# Editing a nanobody against a bacterial DUF7878 domain-containing protein

The starting design was a nanobody that sat across helices and loops of its target, a bacterial DUF7878 domain-containing protein. Every structure and binding outcome here was computed, and none was measured.

Target: MIKINLKGDFRIKQEDLFDYSLEKLLSIDCWMIIKINDKIFYNDWICPLEFFAQYKKWKEVKGLNLKKSFQYVTTDNSENPILSFFWSPAKKSWCIDSCLKKYIDSSAFSDEDLYCFFKQFENEIETHVI

Starting nanobody: EVQLVESGGGLVQPGGSLRLSCAASGYTDSITLMGWYRQAPGKGREFVAAIWSSGRTYYADSVKGRFTISRDNSKNTVYLQMNSLRAEDTAVYYCAALAGGPDGSDYWGQGTQVTVSS

Predicted starting complex, target first:
Amino acid sequence: MIKINLKGDFRIKQEDLFDYSLEKLLSIDCWMIIKINDKIFYNDWICPLEFFAQYKKWKEVKGLNLKKSFQYVTTDNSENPILSFFWSPAKKSWCIDSCLKKYIDSSAFSDEDLYCFFKQFENEIETHVI
Amino acid sequence: EVQLVESGGGLVQPGGSLRLSCAASGYTDSITLMGWYRQAPGKGREFVAAIWSSGRTYYADSVKGRFTISRDNSKNTVYLQMNSLRAEDTAVYYCAALAGGPDGSDYWGQGTQVTVSS
């Protein structure tokens, strides 16, 4: 089971959810916490608008259905990707990785696991909109 | 796939009212957010109002108190009631929708013209 939370004292303006300018995408920081089976896999900073924009681009190209890798890459960090989900044909499943991971996780994730992860992310975004 | 069709635009005098409609069709059960943006000639697209599937609403400062966004869940239709219209409200108004989940997409309508002129 994979869970995500966004934490910190941050607020997102509704109008900025569809703004792709680099200045806006990098204007807000928050903590992202990802737990896999109650173990912390990721606990570090992200730019939530930048993450959201890259997620929307991946949605637009039907990334989940076509098994295209999701990668969150930021210009505010020398190491990337900050987070990736990639499809393993050998495992017939999704794998997770991060340049800032707390440990190497070898769990196999289904399409439904990724669906639920990104639905949780969308809910976290909504709760921080003003 | 989702299709958005706006209606209700037109010419109105300052101080008048208009009601815009945006009907969504297709796989609409996944829509989590619908809203209105506007674009005046020579200007960038500006946020006007939005409504989330939770019922939460948001407004640009320039329209607060004059415009009201609402949703008819049974028809997947979003309305923008525009009262006390001003010349600066003249624009093409675009409906937008966000379908939730990794299978979803952003959708935009073709726009409807609102002209406020004395």

Numbering is sequential along each chain, not by an antibody scheme. In the binder's CDR2, A50, W52 and Y58 gathered around target Q14, while S54 and R56 hydrogen-bonded near the target's C-terminus. Binder L33 and Y37 lay against target F18. CDR3 met the helices, with backbone hydrogen bonds to target Y55, K59 and E122 and a salt bridge from binder D106 to target K56.

Each step edited the parent, the best design so far, and edits were carried forward only where stated.

## Y58→W

Y58→W left the binder's predicted hold far looser than the parent's. The tyrosine had rested against target Q14, V129 and I130 and hydrogen-bonded to the V129 backbone. The variant could not be placed reliably, perhaps because tryptophan is larger and lacks the hydroxyl.

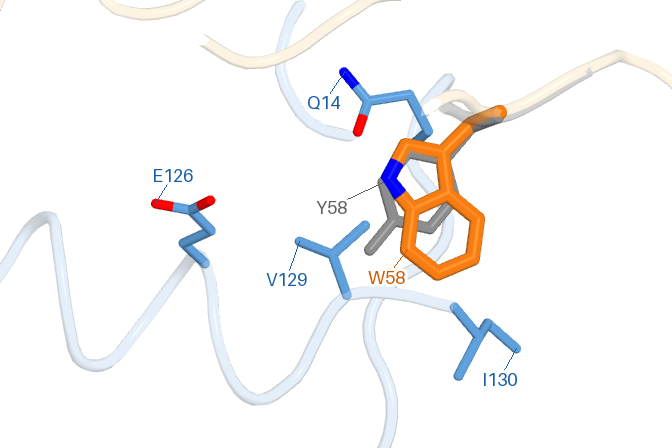
Y58→W, with the old side chain gray, the new one orange, and target Q14, V129 and I130 blue. Each close-up shows one of several predicted models, with close polar atoms joined by dashes; some don't hold up in repeat predictions, and the text doesn't count them.

## L33→K/W52→F

After L33→K/W52→F, the binder was expected to bind much more loosely. L33 had touched target F18, while W52 had hydrogen-bonded to target Q14 and covered L17 and E126. No dependable pose emerged. Either a charge beside F18 or the loss of the indole could have been responsible.

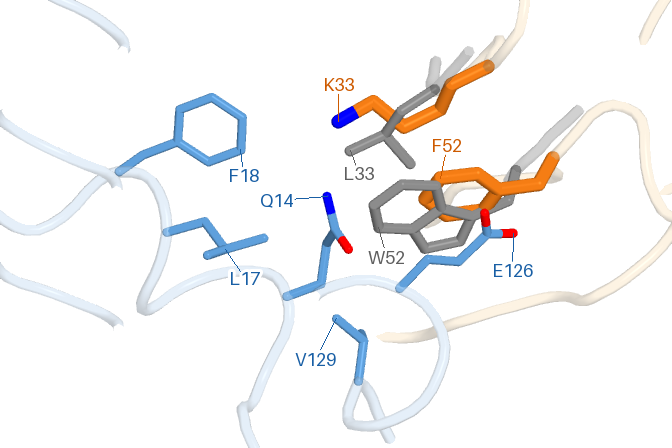
L33→K/W52→F with target Q14, L17, F18 and E126.

## W52→S/G100→H

W52→S/G100→H gave a large loss in predicted affinity, and the binder's position became uncertain. Serine presumably could not replace the broad ring against target Q14, L17 and E126. G100 had only grazed target K59, K119 and E122, and histidine's share in the loss was unknown.

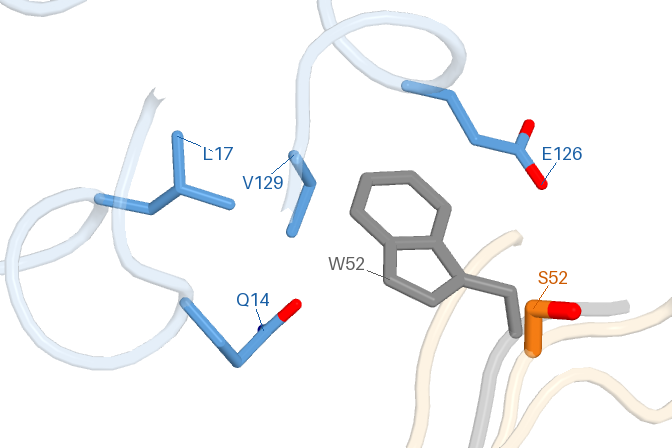
W52→S laid onto the parent's pose, with target Q14, L17 and E126.

## L98→I/P102→L

L98→I/P102→L compromised modelled affinity. L98 had made little contact, but P102 had nestled among target W58, L64, Y115 and F118. The variant had no trustworthy pose. Removing proline's rigid ring or adding a branch near the backbone at 98 may have reshaped CDR3.

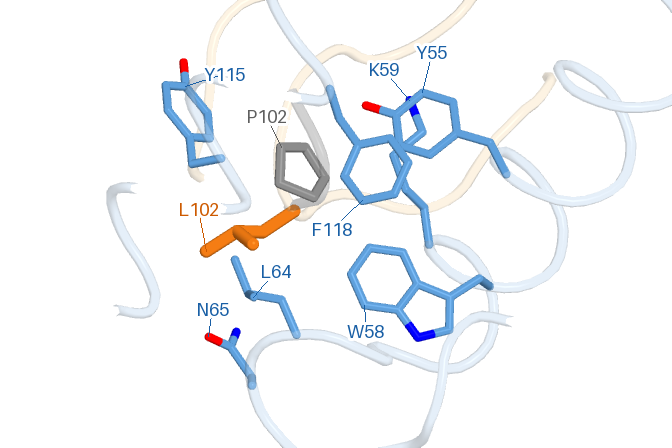
P102→L with target W58, L64, Y115 and F118.

## G100→T/D103→S

G100→T/D103→S tightened the predicted hold, and both edits were carried forward. T100 leaned on target K119, which glycine had scarcely reached, and binder L98 settled against target F52 and K56. Position 103 stayed peripheral. The added packing plausibly helped, though neither edit was tried alone.

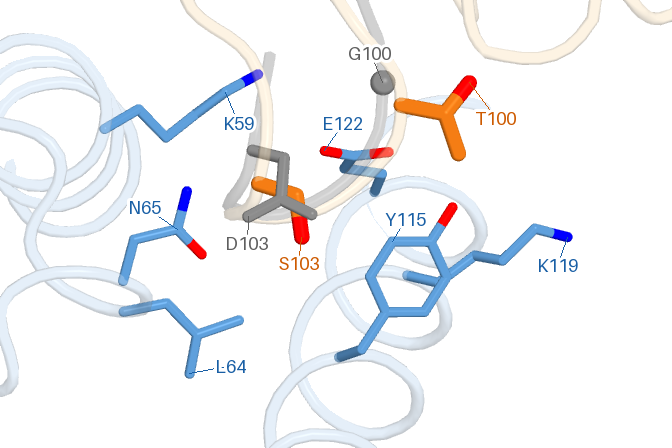
G100→T/D103→S with target N65, Y115 and K119.

## S105→L

After S105→L, binding was predicted to be much looser. Serine had just brushed target K59 and E60. Leucine pressed against E60, while binder L98 lost its packing against target K56. A greasy side chain probably suited this charged patch poorly.

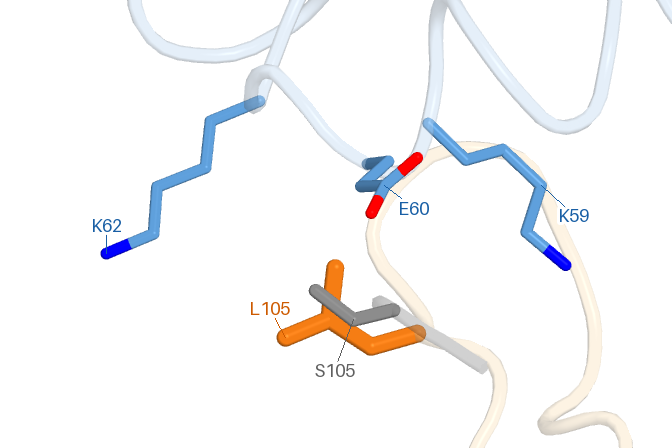
S105→L with target K59, E60 and K62.

## L98→E/G104→Q

L98→E/G104→Q brought a large predicted affinity loss and no reliable pose. L98 had lain against target F52 and K56, and G104 had skimmed target K59. Burying a carboxylate beside F52 may have been costly, or glutamine may have disturbed the loop.

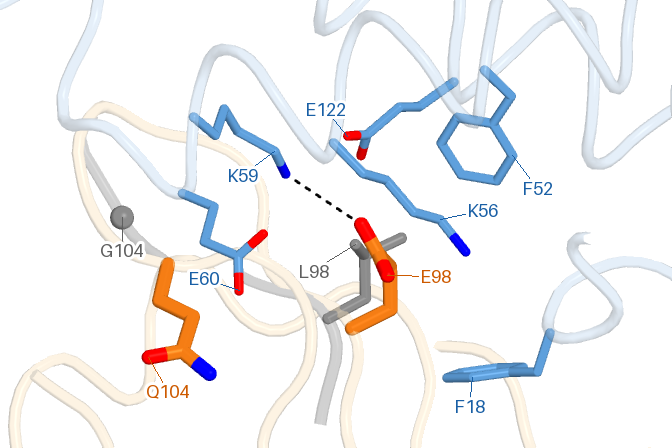
L98→E/G104→Q with target F52, K56 and K59.

## D106→E

D106→E boosted computed affinity and joined the parent. The aspartate had by then paired with target K59. Glutamate instead formed a salt bridge with target K56, hydrogen-bonded to Y20 and touched F18. One extra methylene apparently let the same charge reach more partners.

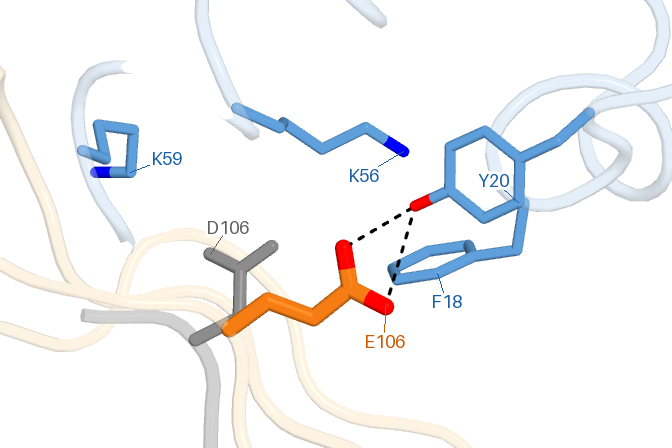
D106→E with target F18, Y20, K56 and K59.

## S54→D/Y58→T

S54→D/Y58→T left the modelled grip far looser, with the pose unresolved. S54 had hydrogen-bonded to target E126, which an aspartate would tend to repel. Threonine was probably also too short to replace Y58 against target V129 and I130.

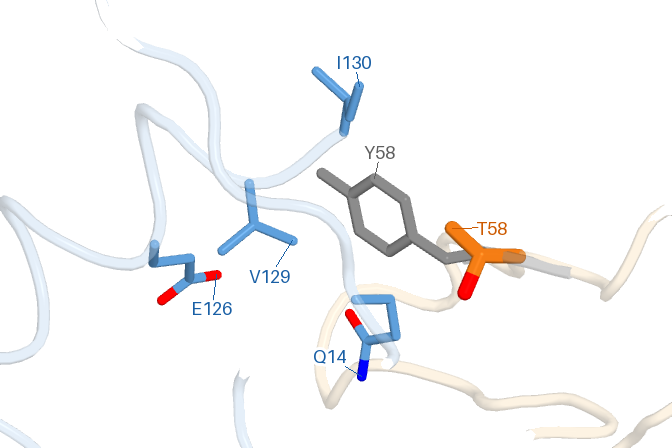
Y58→T with target Q14, V129 and I130.

## R56→F/S103→R

After R56→F/S103→R, the binder was expected to bind about as before, so the parent stayed. R56 had only light contact with target E126 in this parent, as did its replacement. R103 lay against target L64 and Y115, which serine had hardly met, but the added contact brought no net gain.

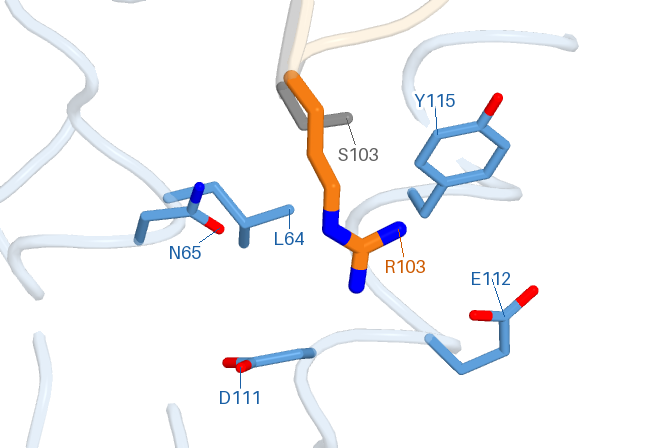
S103→R with target L64, N65 and Y115.

## A50→E/S54→E

A50→E/S54→E produced a steep fall in predicted affinity and could not be positioned with confidence. The small A50 had fitted against target Q14, where glutamate may have lacked room. E54 would also have put an acid beside target E126, the serine's hydrogen-bond partner.

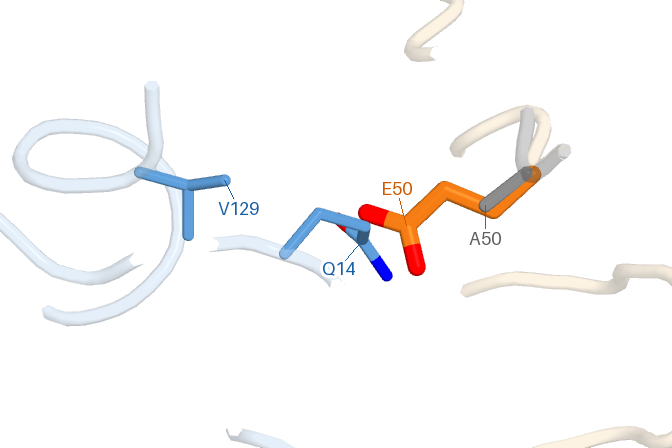
A50→E laid onto the parent's pose, with target Q14 and V129.

## S103→F/S105→G

S103→F/S105→G severely compromised predicted affinity, leaving no credible pose. Both serines had sat at the margin, S103 near target L64, N65 and Y115, and S105 near target K59 and E60. Such faint contacts did not explain the loss.

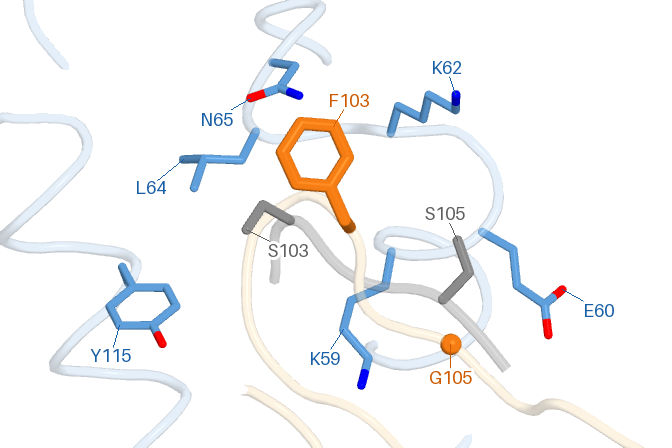
S103→F/S105→G with target K59, E60, L64 and Y115.

## W52→Y/Y58→R

W52→Y/Y58→R made the computed hold much looser, and the binder's placement was doubtful. The original rings had both flanked target Q14 and supplied hydrogen bonds to Q14 and the V129 backbone. A smaller ring and a flexible cation probably could not reproduce that fit.

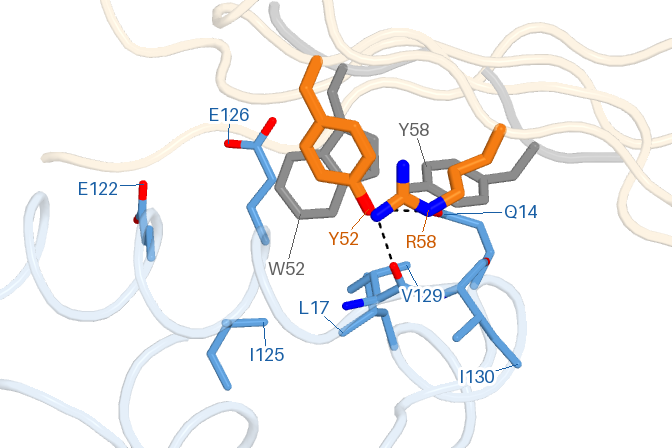
W52→Y/Y58→R with target Q14, L17, E126 and V129.

## G104→D

After G104→D, the binder was predicted to bind more loosely. Glycine and aspartate made the same backbone hydrogen bond to target K59, so the contacts offered no explanation.

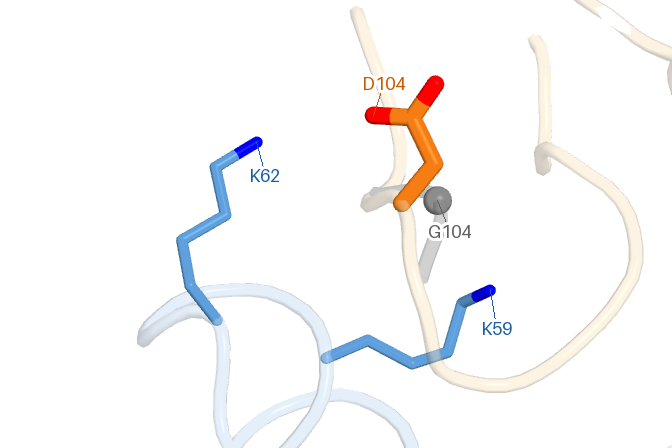
G104→D with target K59 and K62.

## L98→I/E106→D

L98→I/E106→D led to a large loss of modelled affinity. Isoleucine kept target F52 and gained F18 but gave up K56 and K59. Aspartate retained the salt bridge to target K56 but lost F18 and Y20. Undoing the earlier gain at 106 probably contributed, although isoleucine's part was not isolated.

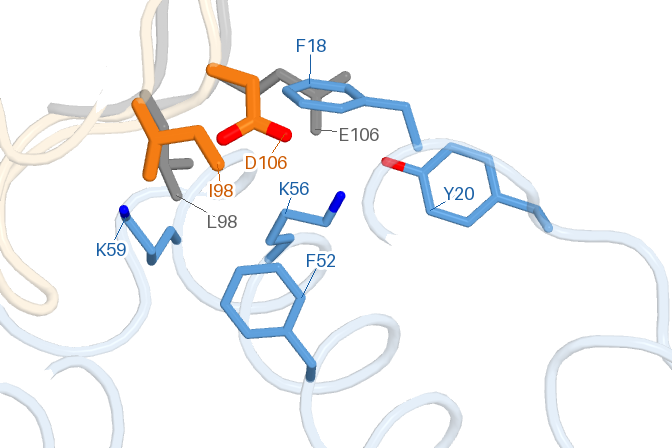
L98→I/E106→D with target F18, Y20, F52 and K56.

## L98→Y/G104→D

L98→Y/G104→D greatly boosted predicted affinity, and both edits were kept. Like leucine, Y98 lay against target F52 and K56, but it also reached F18 and E122 and hydrogen-bonded to K59 and E122. D104 kept the backbone bond to target K59.

Elsewhere, binder A96 met target F18, binder T100 met target E122, and binder S105 hydrogen-bonded to target E60. Binder T32, S54 and G101 lost hydrogen bonds to target E122, E126 and Y55, respectively. Since G104→D alone had set this same parent back, the gain pointed to tyrosine, whose ring and hydroxyl seemed to suit a site both aromatic and charged.

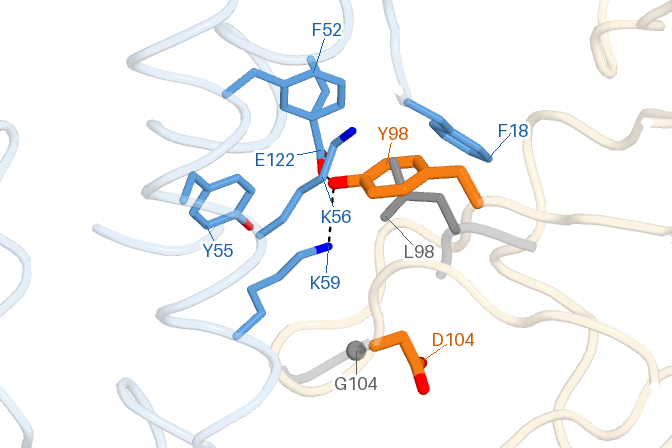
L98→Y/G104→D with target F18, F52, K56, K59 and E122.

## W52→R/G101→W

W52→R/G101→W left the predicted hold far weaker, without a convincing pose. Arginine replaced the ring that had lain on target Q14, L17 and E126. G101 had hydrogen-bonded through its backbone to target K59, a close approach that tryptophan may have obstructed.

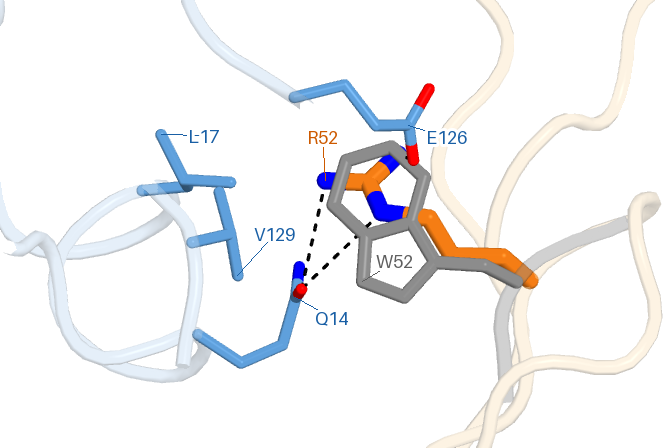
W52→R with target Q14, L17 and E126.

## D104→Q

After D104→Q, the binder was expected to bind far more loosely. The backbone hydrogen bond to target K59 disappeared, binder S105 shifted from target E60 to K59, and binder E106 lost packing against target K56. Glutamine seemed to displace a stretch of loop whose bond to K59 both glycine and aspartate had allowed.

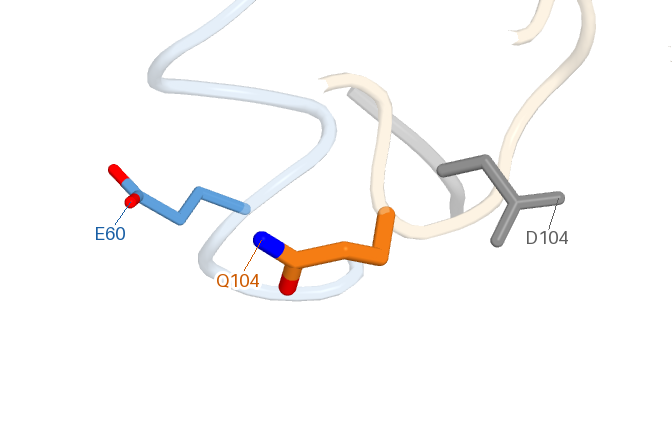
D104→Q with target E60.

## The resulting design

The best design carried L98→Y/G100→T/D103→S/G104→D/D106→E. It had a confidently modelled interface and was predicted to bind far better than the start.

Final nanobody: EVQLVESGGGLVQPGGSLRLSCAASGYTDSITLMGWYRQAPGKGREFVAAIWSSGRTYYADSVKGRFTISRDNSKNTVYLQMNSLRAEDTAVYYCAAYATGPSDSEYWGQGTQVTVSS

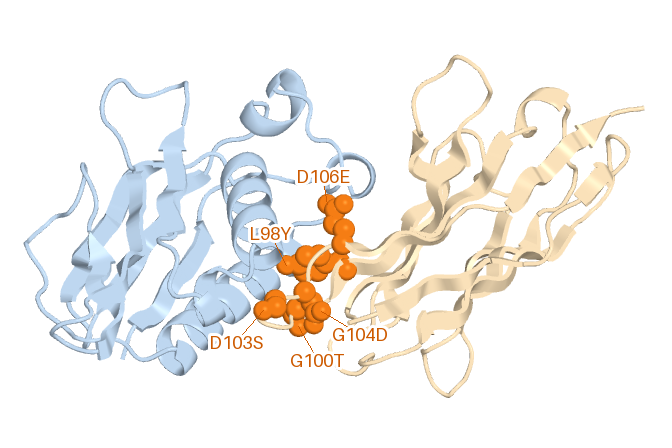
The whole final complex, with the target pale blue, the binder pale orange and side chains that differ from the start as orange spheres.

## What this target wants from a binder

The predictions favored keeping binder W52 and Y58, aromatic hydrogen-bond donors, around target Q14 and V129, with small, uncharged residues at 50 and 54. Every variant altering these positions fared far worse, though only Y58 was edited alone.

In CDR3, they favored tyrosine at 98 to span target F18, F52, K59 and E122, and glutamate at 106, long enough to reach target Y20 as well as K56. Threonine at 100, against target K119, was favored together with serine at 103. The best loop kept P102 against target Y115 and offered target K59 backbone hydrogen bonds from 99, 101 and 104.

The predictions argued against tryptophan at 58, glutamine at 104 and leucine at 105. Paired edits also cast doubt on acids at 50, 54 and 98, on isoleucine at 98, and on replacing G101 or P102.